The target is a SWIM zinc finger family protein from Methanobrevibacter sp.

Target sequence: MFILSHKKYGEFEDFDVSSESSPNTSYLVTIDHDEETCYCTCPDFRYRKDNLKFGGAKLDDNENHCKHIREVLNGSH

Starting nanobody, numbered sequentially along its chain: QVQLVESGGGLVQAGGSLRLSCTASGYDIVILREAWYRQAPGKERELVAAISGGGRTKYADSVKGRFTISRDNTKNTVSLQMDSLKPEDTAVYYCNAFIIILDPGSRGEFWGQGTQVTVSS

Modelled complex:
Amino acid sequence: MFILSHKKYGEFEDFDVSSESSPNTSYLVTIDHDEETCYCTCPDFRYRKDNLKFGGAKLDDNENHCKHIREVLNGSH
Amino acid sequence: QVQLVESGGGLVQAGGSLRLSCTASGYDIVILREAWYRQAPGKERELVAAISGGGRTKYADSVKGRFTISRDNTKNTVSLQMDSLKPEDTAVYYCNAFIIILDPGSRGEFWGQGTQVTVSS
């Protein structure tokens, strides 16, 4: 999977991440640097996030990260 | 399409109370941060109160102890309880939010149209 684009706006940092299973699909990963949280629009993260409707998962809570978040957090940027 | 819908403004006497509400409409959204701003005639728009996705709150010094921001996560509604109102609180109050739209997957900043609060002496 690839980081297709990257933008920072204030405390938020946005990454477009390619889907491995759907070649014409990308997902948005958003990092909130003030809250130290992340969110991904992919189905895997959305399904685990029924109780994460606001703010997303903590950056250090690896169990609640999808593979796209892990790529962003572990990738060279 | 996301819209922020405000209610609760009006005219109140000094020492009184008002409760402003703001509801984010739209399908498949996630709210990252919500805030209230205000703008009095001849002044710049200023932050009044904010609430983060995790529930952390911030207040302008001029409203601390008098105003309380709160959120109902089940209704995508943020409220501003304004107690002990003063004439200097007179302003247009604007709801503001940072929202992820899940399909097609974008993050945006949204503003309400504003609601007038007038505090008479």

All structures and binding effects here are computed, not measured, and may be mistaken.

Does swapping the binder's valine 30 to phenylalanine, glycine 53 to methionine and arginine 107 to serine impair binding? Val30 rests on the target's Tyr39, Gly53 grazes its Phe54 and Gly55, and Arg107 lies against its Tyr9 and Phe12 while forming a salt bridge with Asp14.

No, predicted binding is left intact, and the starting design remains the template. Phe30 reaches further, to the target's Lys49 and Gly55, Met53 meets Gly55, and Ser107 hydrogen-bonds to Asp14. Keeping a polar partner for Asp14 may soften the loss of arginine.

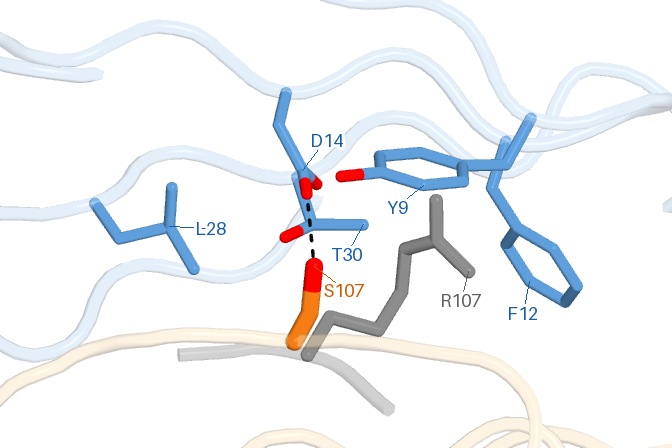
Arginine 107 to serine near the target's Tyr9, Phe12 and Asp14, with the old side chain gray, the new one orange and target residues blue. The close-ups each come from a single predicted structure, whose polar contacts are dashed; the text follows the consensus of the predictions, so the two can differ.

Can you tell me if serine 52 to glycine with leucine 102 to alanine compromises binding? Ser52 hydrogen-bonds to the target's Glu35, and Leu102 touches its Tyr39, Thr41 and Arg46.

Predicted binding holds about level, so the template stays. Ala102 keeps only Arg46 and Gly52 gives up its hydrogen bond, but the binder's Gly54 backbone now bonds to Glu35, perhaps compensating.

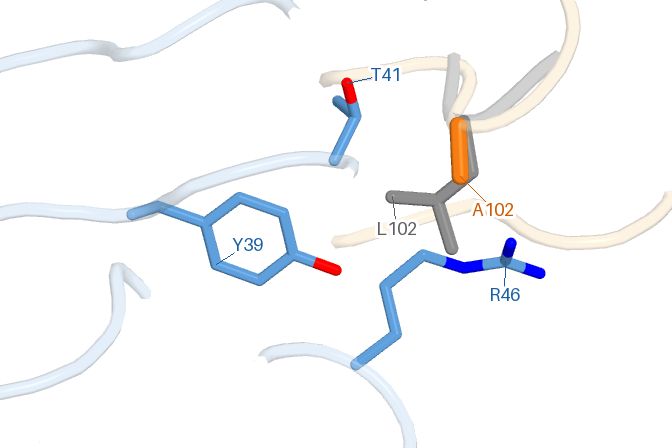
Leucine 102 to alanine beside the target's Tyr39, Thr41 and Arg46.

Does the mutant with phenylalanine 98 to histidine and glycine 105 to serine gain or lose affinity? In CDR3, Phe98 sits against the target's Phe12, while Gly105 only brushes its Leu28 and Thr41.

It gains predicted affinity and becomes the template. His98 preserves the Phe12 contact, and Ser105 settles against Thr41 with a hydrogen bond. That added bond is a plausible cause, though the swaps are not tested separately.

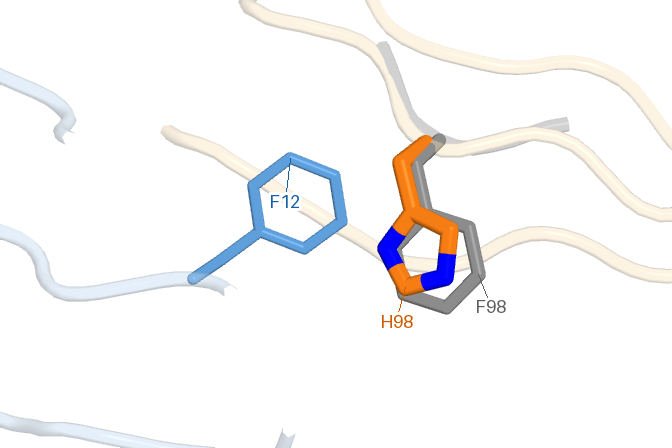
Phenylalanine 98 to histidine beside the target's Phe12.

Is serine 52 to arginine with arginine 107 to tyrosine a stronger binder, a weaker one, or no change? Ser52 bonds to the target's Glu35, and Arg107 touches its Phe12 and pairs with Asp14.

A weaker binder, by prediction. Arg52 forms salt bridges with the target's Glu11, Asp32 and Asp34, and Tyr107 spreads over Tyr9, Phe12, Asp14 and Thr30. These gains apparently fail to repay the lost bonds to Glu35 and Asp14.

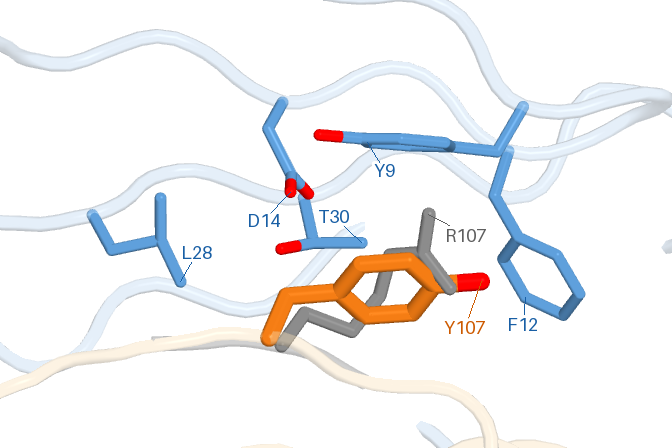
Arginine 107 to tyrosine among the target's Tyr9, Phe12, Asp14 and Thr30.

What is the binding consequence of serine 105 to asparagine with arginine 107 to leucine? Ser105 hydrogen-bonds to the target's Thr41, and Arg107 supplies the charge opposite its Asp14.

Reduced binding is predicted. Asn105 retains the Thr41 bond, while Leu107 touches Tyr9, Phe12 and Asp14 but cannot pair with the acid. A greasy side chain against that charge is the likelier culprit.

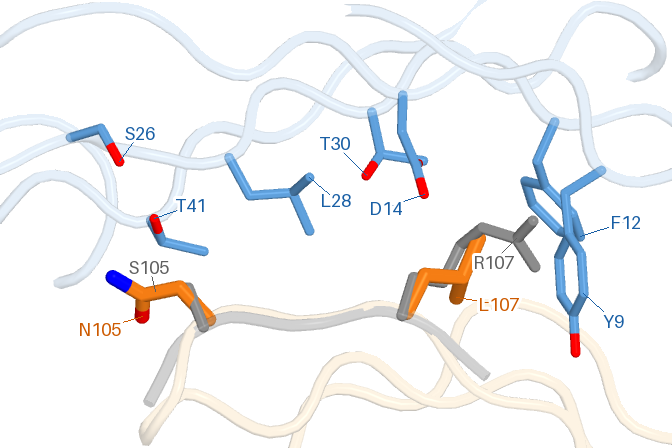
Arginine 107 to leucine and serine 105 to asparagine near the target's Phe12, Asp14 and Thr41.

Do leucine 32 to methionine, glycine 54 to leucine and arginine 56 to glutamate impair binding? Leu32 contacts the target's Phe12 and Gly55, Gly54 skims its Phe54, and Arg56 forms salt bridges with its Asp34 and Glu35.

Yes, binding is impaired in the model. Met32 touches the target's Phe12 and Thr30, and Leu54 finds its Thr37 and Lys58, but Glu56 has no lasting partner. The binder's Ser52 and Lys58 also lose their bonds to Glu35 and Asp34. Reversing a charge beside this acidic loop probably repels it.

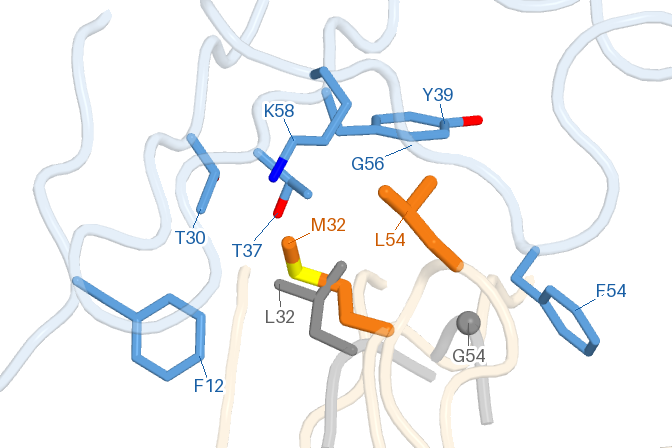
Leucine 32 to methionine and glycine 54 to leucine near the target's Phe12, Thr30, Thr37 and Lys58.

Would leucine 32 to tyrosine with leucine 102 to proline compromise binding? Leu32, in CDR1, leans on the target's Phe12 and Gly55, and Leu102 on its Thr41 and Arg46.

Yes, predicted binding is compromised. Pro102 keeps both neighbours, and Tyr32 hydrogen-bonds to the target's Tyr9 while touching Phe12, Thr30 and Phe54. However, the binder shifts, parting its Arg33 from Glu11 and its His98 from Phe12. The larger ring may not fit the original arrangement.

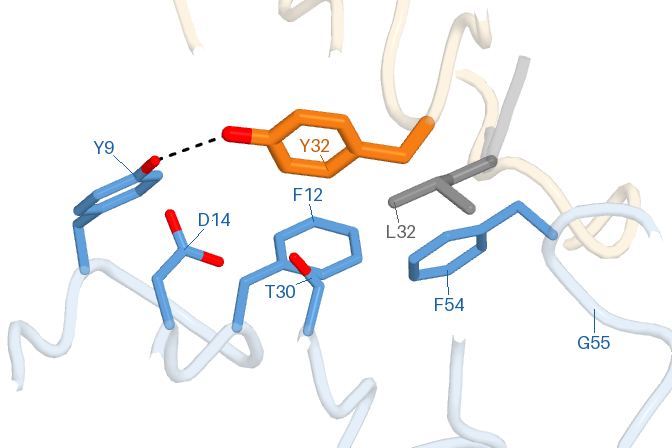
Leucine 32 to tyrosine among the target's Tyr9, Phe12, Thr30 and Phe54.

Is affinity gained or lost with serine 52 to threonine, leucine 102 to proline and serine 106 to threonine? Ser52 bonds to the target's Glu35, Leu102 meets its Thr41 and Arg46, and Ser106 hardly reaches its Leu28.

Neither; computed affinity is about conserved, and the template is unchanged. Each new residue repeats its predecessor's contacts, with Thr52 still offering Glu35 a hydroxyl. Proline seems tolerable at 102, which casts more suspicion on Tyr32 in the previous mutant.

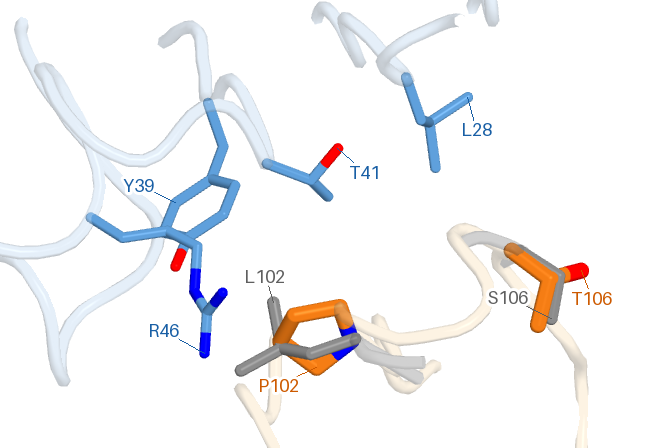
Leucine 102 to proline and serine 106 to threonine near the target's Leu28, Thr41 and Arg46.

Where does histidine 98 to tyrosine with isoleucine 100 to tyrosine belong: stronger, weaker or unchanged? His98 adjoins the target's Phe12, and Ile100 nestles against its Leu28 and Tyr39.

Much weaker, according to the prediction. No reliable bound arrangement emerges, so there are no new contacts to interpret. Bulkier side chains at both places may crowd the target's strands.

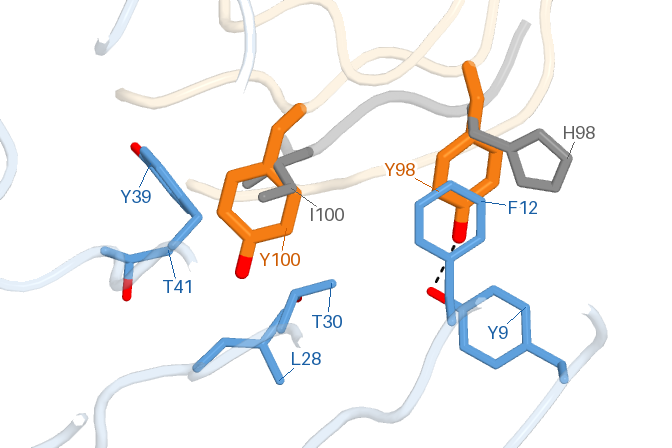
Isoleucine 100 to tyrosine and histidine 98 to tyrosine near the target's Phe12, Leu28 and Tyr39.

What happens to binding with histidine 98 to tyrosine and leucine 102 to glutamate? His98 touches the target's Phe12, and Leu102 its Thr41 and Arg46.

Modelled binding is reduced. Tyr98 adds contact with the target's Tyr9 and a hydrogen bond to Asp14, while Glu102 bonds to Tyr39 and forms a salt bridge with Arg46. These look favourable and do not explain the drop, although the binder's Ile100 leaves Leu28 and its Arg107 leaves Phe12.

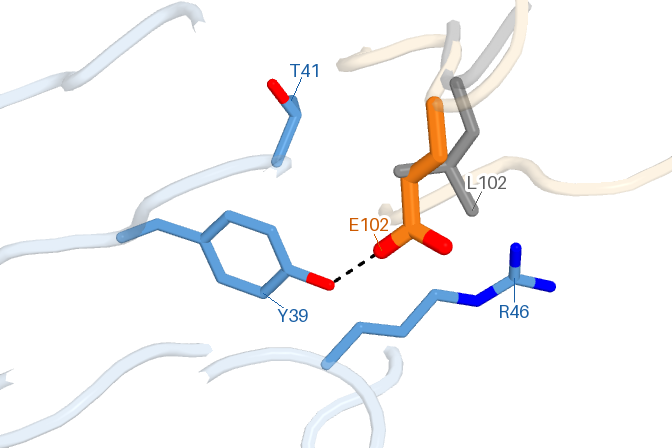
Leucine 102 to glutamate beside the target's Tyr39, Thr41 and Arg46.

Is binding impaired by leucine 32 to phenylalanine, histidine 98 to phenylalanine and arginine 107 to leucine? All the old residues touch the target's Phe12; Leu32 also meets its Gly55, and Arg107 pairs with its Asp14.

Yes, predicted binding is severely impaired. Phe32 extends to the target's Thr30, Asp32 and Tyr39, and Phe98 and Leu107 both reach Tyr9, but the Asp14 salt bridge disappears. Extra hydrophobic contact seems a poor substitute on a surface that also carries acids.

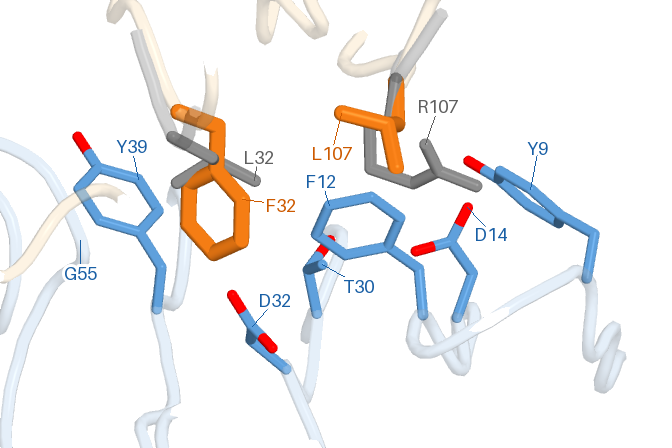
Arginine 107 to leucine and leucine 32 to phenylalanine near the target's Phe12, Asp14, Asp32 and Tyr39.

Can you say whether isoleucine 31 to leucine with lysine 58 to leucine compromises binding? Ile31 scarcely meets the target's Gly55, while the binder's Lys58 forms a salt bridge with the target's Asp34.

It does, and the predicted loss is large. The binder changes position, placing Leu58 against the target's Tyr9 and Phe12 and leaving Leu31 without a steady partner. The lysine's charge may help hold CDR2 at the acidic loop.

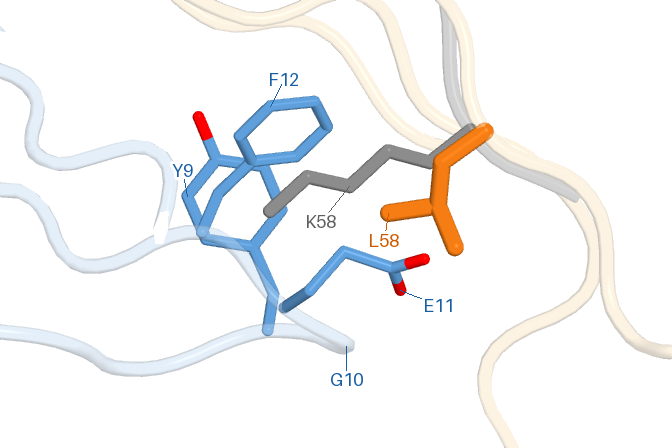
Lysine 58 to leucine near the target's Tyr9 and Phe12, with the old binder overlaid on the new pose.

Does serine 52 to threonine with glycine 53 to serine gain or lose affinity against the template? Ser52 hydrogen-bonds to the target's Glu35, and Gly53 lies just within reach of its Phe54 and Gly55.

It is predicted to gain affinity, and this mutant is the new template. Thr52 keeps the Glu35 bond, and Ser53 and the binder's Val30 now rest on the target's Phe54. The binder's Gly54 backbone also bonds to Glu35, and its Arg56 to the Asp34 backbone. Together the swaps may seat CDR2 more snugly.

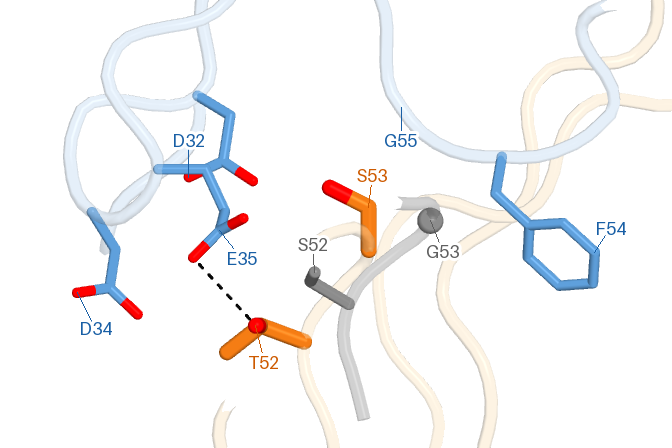
Glycine 53 to serine and serine 52 to threonine near the target's Asp34, Glu35 and Phe54.

Do threonine 52 to serine, proline 104 to serine and serine 106 to arginine make a stronger, weaker or equal binder? Thr52 bonds to the target's Glu35, Pro104 has no consistent contact, and Ser106 grazes the target's Leu28.

A weaker binder is predicted. The new residues behave much like the old, but the binder's Arg56 loses its salt bridge with Asp34. Threonine's methyl group may help organise this CDR2, though the accompanying swaps cloud that inference.

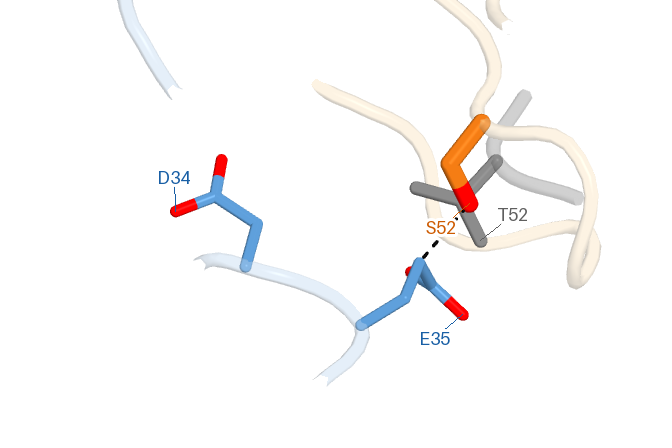
Threonine 52 to serine beside the target's Asp34 and Glu35.

How does binding respond to isoleucine 29 to arginine, isoleucine 100 to valine and serine 106 to aspartate? Ile100 rests on the target's Tyr39, while Ile29 and Ser106 only brush its Lys53 and Leu28, respectively.

Computed binding falls. Val100 still meets Tyr39, and Arg29 and Asp106 remain peripheral, but the binder's Leu102 slips off Thr41. The shorter valine might support CDR3 less well, though the contacts single out no swap.

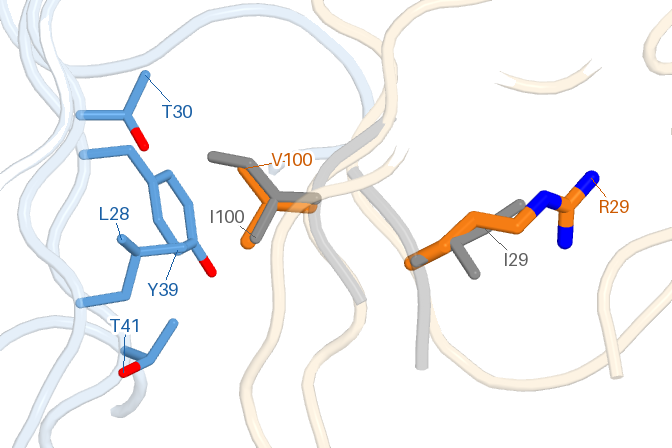
Isoleucine 100 to valine and isoleucine 29 to arginine, with the target's Leu28, Tyr39 and Thr41.

Do isoleucine 101 to leucine, proline 104 to serine and serine 106 to arginine impair binding? Neither Ile101 nor Pro104 holds a steady contact, and Ser106 skims the target's Leu28.

No, they improve predicted binding, and the mutant becomes the template. The new residues stay just as detached. The binder's Ser105 gains contact with the target's Tyr27, while its Val30 and Ile31 leave Phe54, so contacts explain little. Ser104 and Arg106 fared worse alongside the return to Ser52, suggesting that Leu101, the retained Thr52 or both matter, perhaps through loop shape.

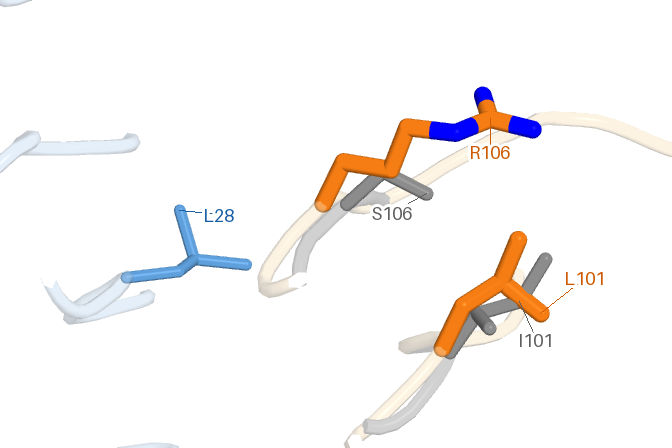
Serine 106 to arginine and isoleucine 101 to leucine, with the target's Leu28.

Which design comes out best? This last template does, with far better predicted binding than the start and a moderately confident modelled interface. It carries Thr52, Ser53, His98, Leu101, Ser104, Ser105 and Arg106.

Final sequence: QVQLVESGGGLVQAGGSLRLSCTASGYDIVILREAWYRQAPGKERELVAAITSGGRTKYADSVKGRFTISRDNTKNTVSLQMDSLKPEDTAVYYCNAHIILLDSSRRGEFWGQGTQVTVSS

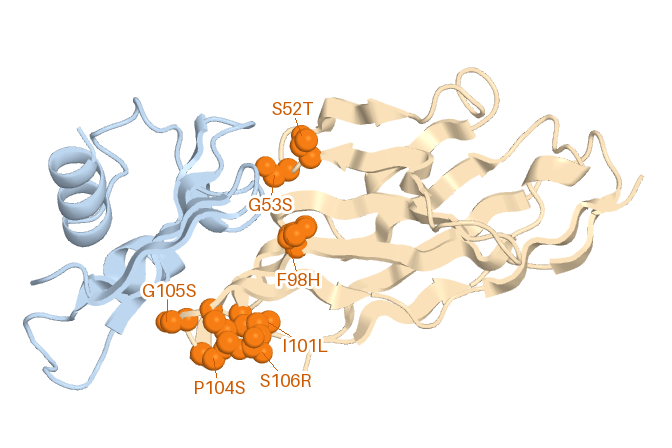
The final complex, with the target pale blue, the binder pale orange and side chains that differ from the start as orange spheres.

What does this target want from a binder? Since the swaps come in groups, the lessons are inferences. The predictions favor positive charge facing the target's acids: Arg33 at Glu11 and Asp34, Arg56 at Asp34 and Glu35, and Arg107 at Asp14, with Lys58 also worth keeping. They favor small hydroxyl side chains, with Thr52 bonding to Glu35, Ser53 beside it and Ser105 bonding to Thr41.

They also favor moderate size against the target's strands: Leu32 and His98 on Phe12, and Val30 and Ile100 on Tyr39. Leu102 covers Thr41 and Arg46, though alanine or proline can be tolerated, and the binder's Asp28 and Asp103 pair with Arg46. The predictions disfavor mutants with large aromatic rings at 32 or 100, tyrosine at 98, an acid at 56, or hydrophobic replacements at 58 or 107, even when those add contacts.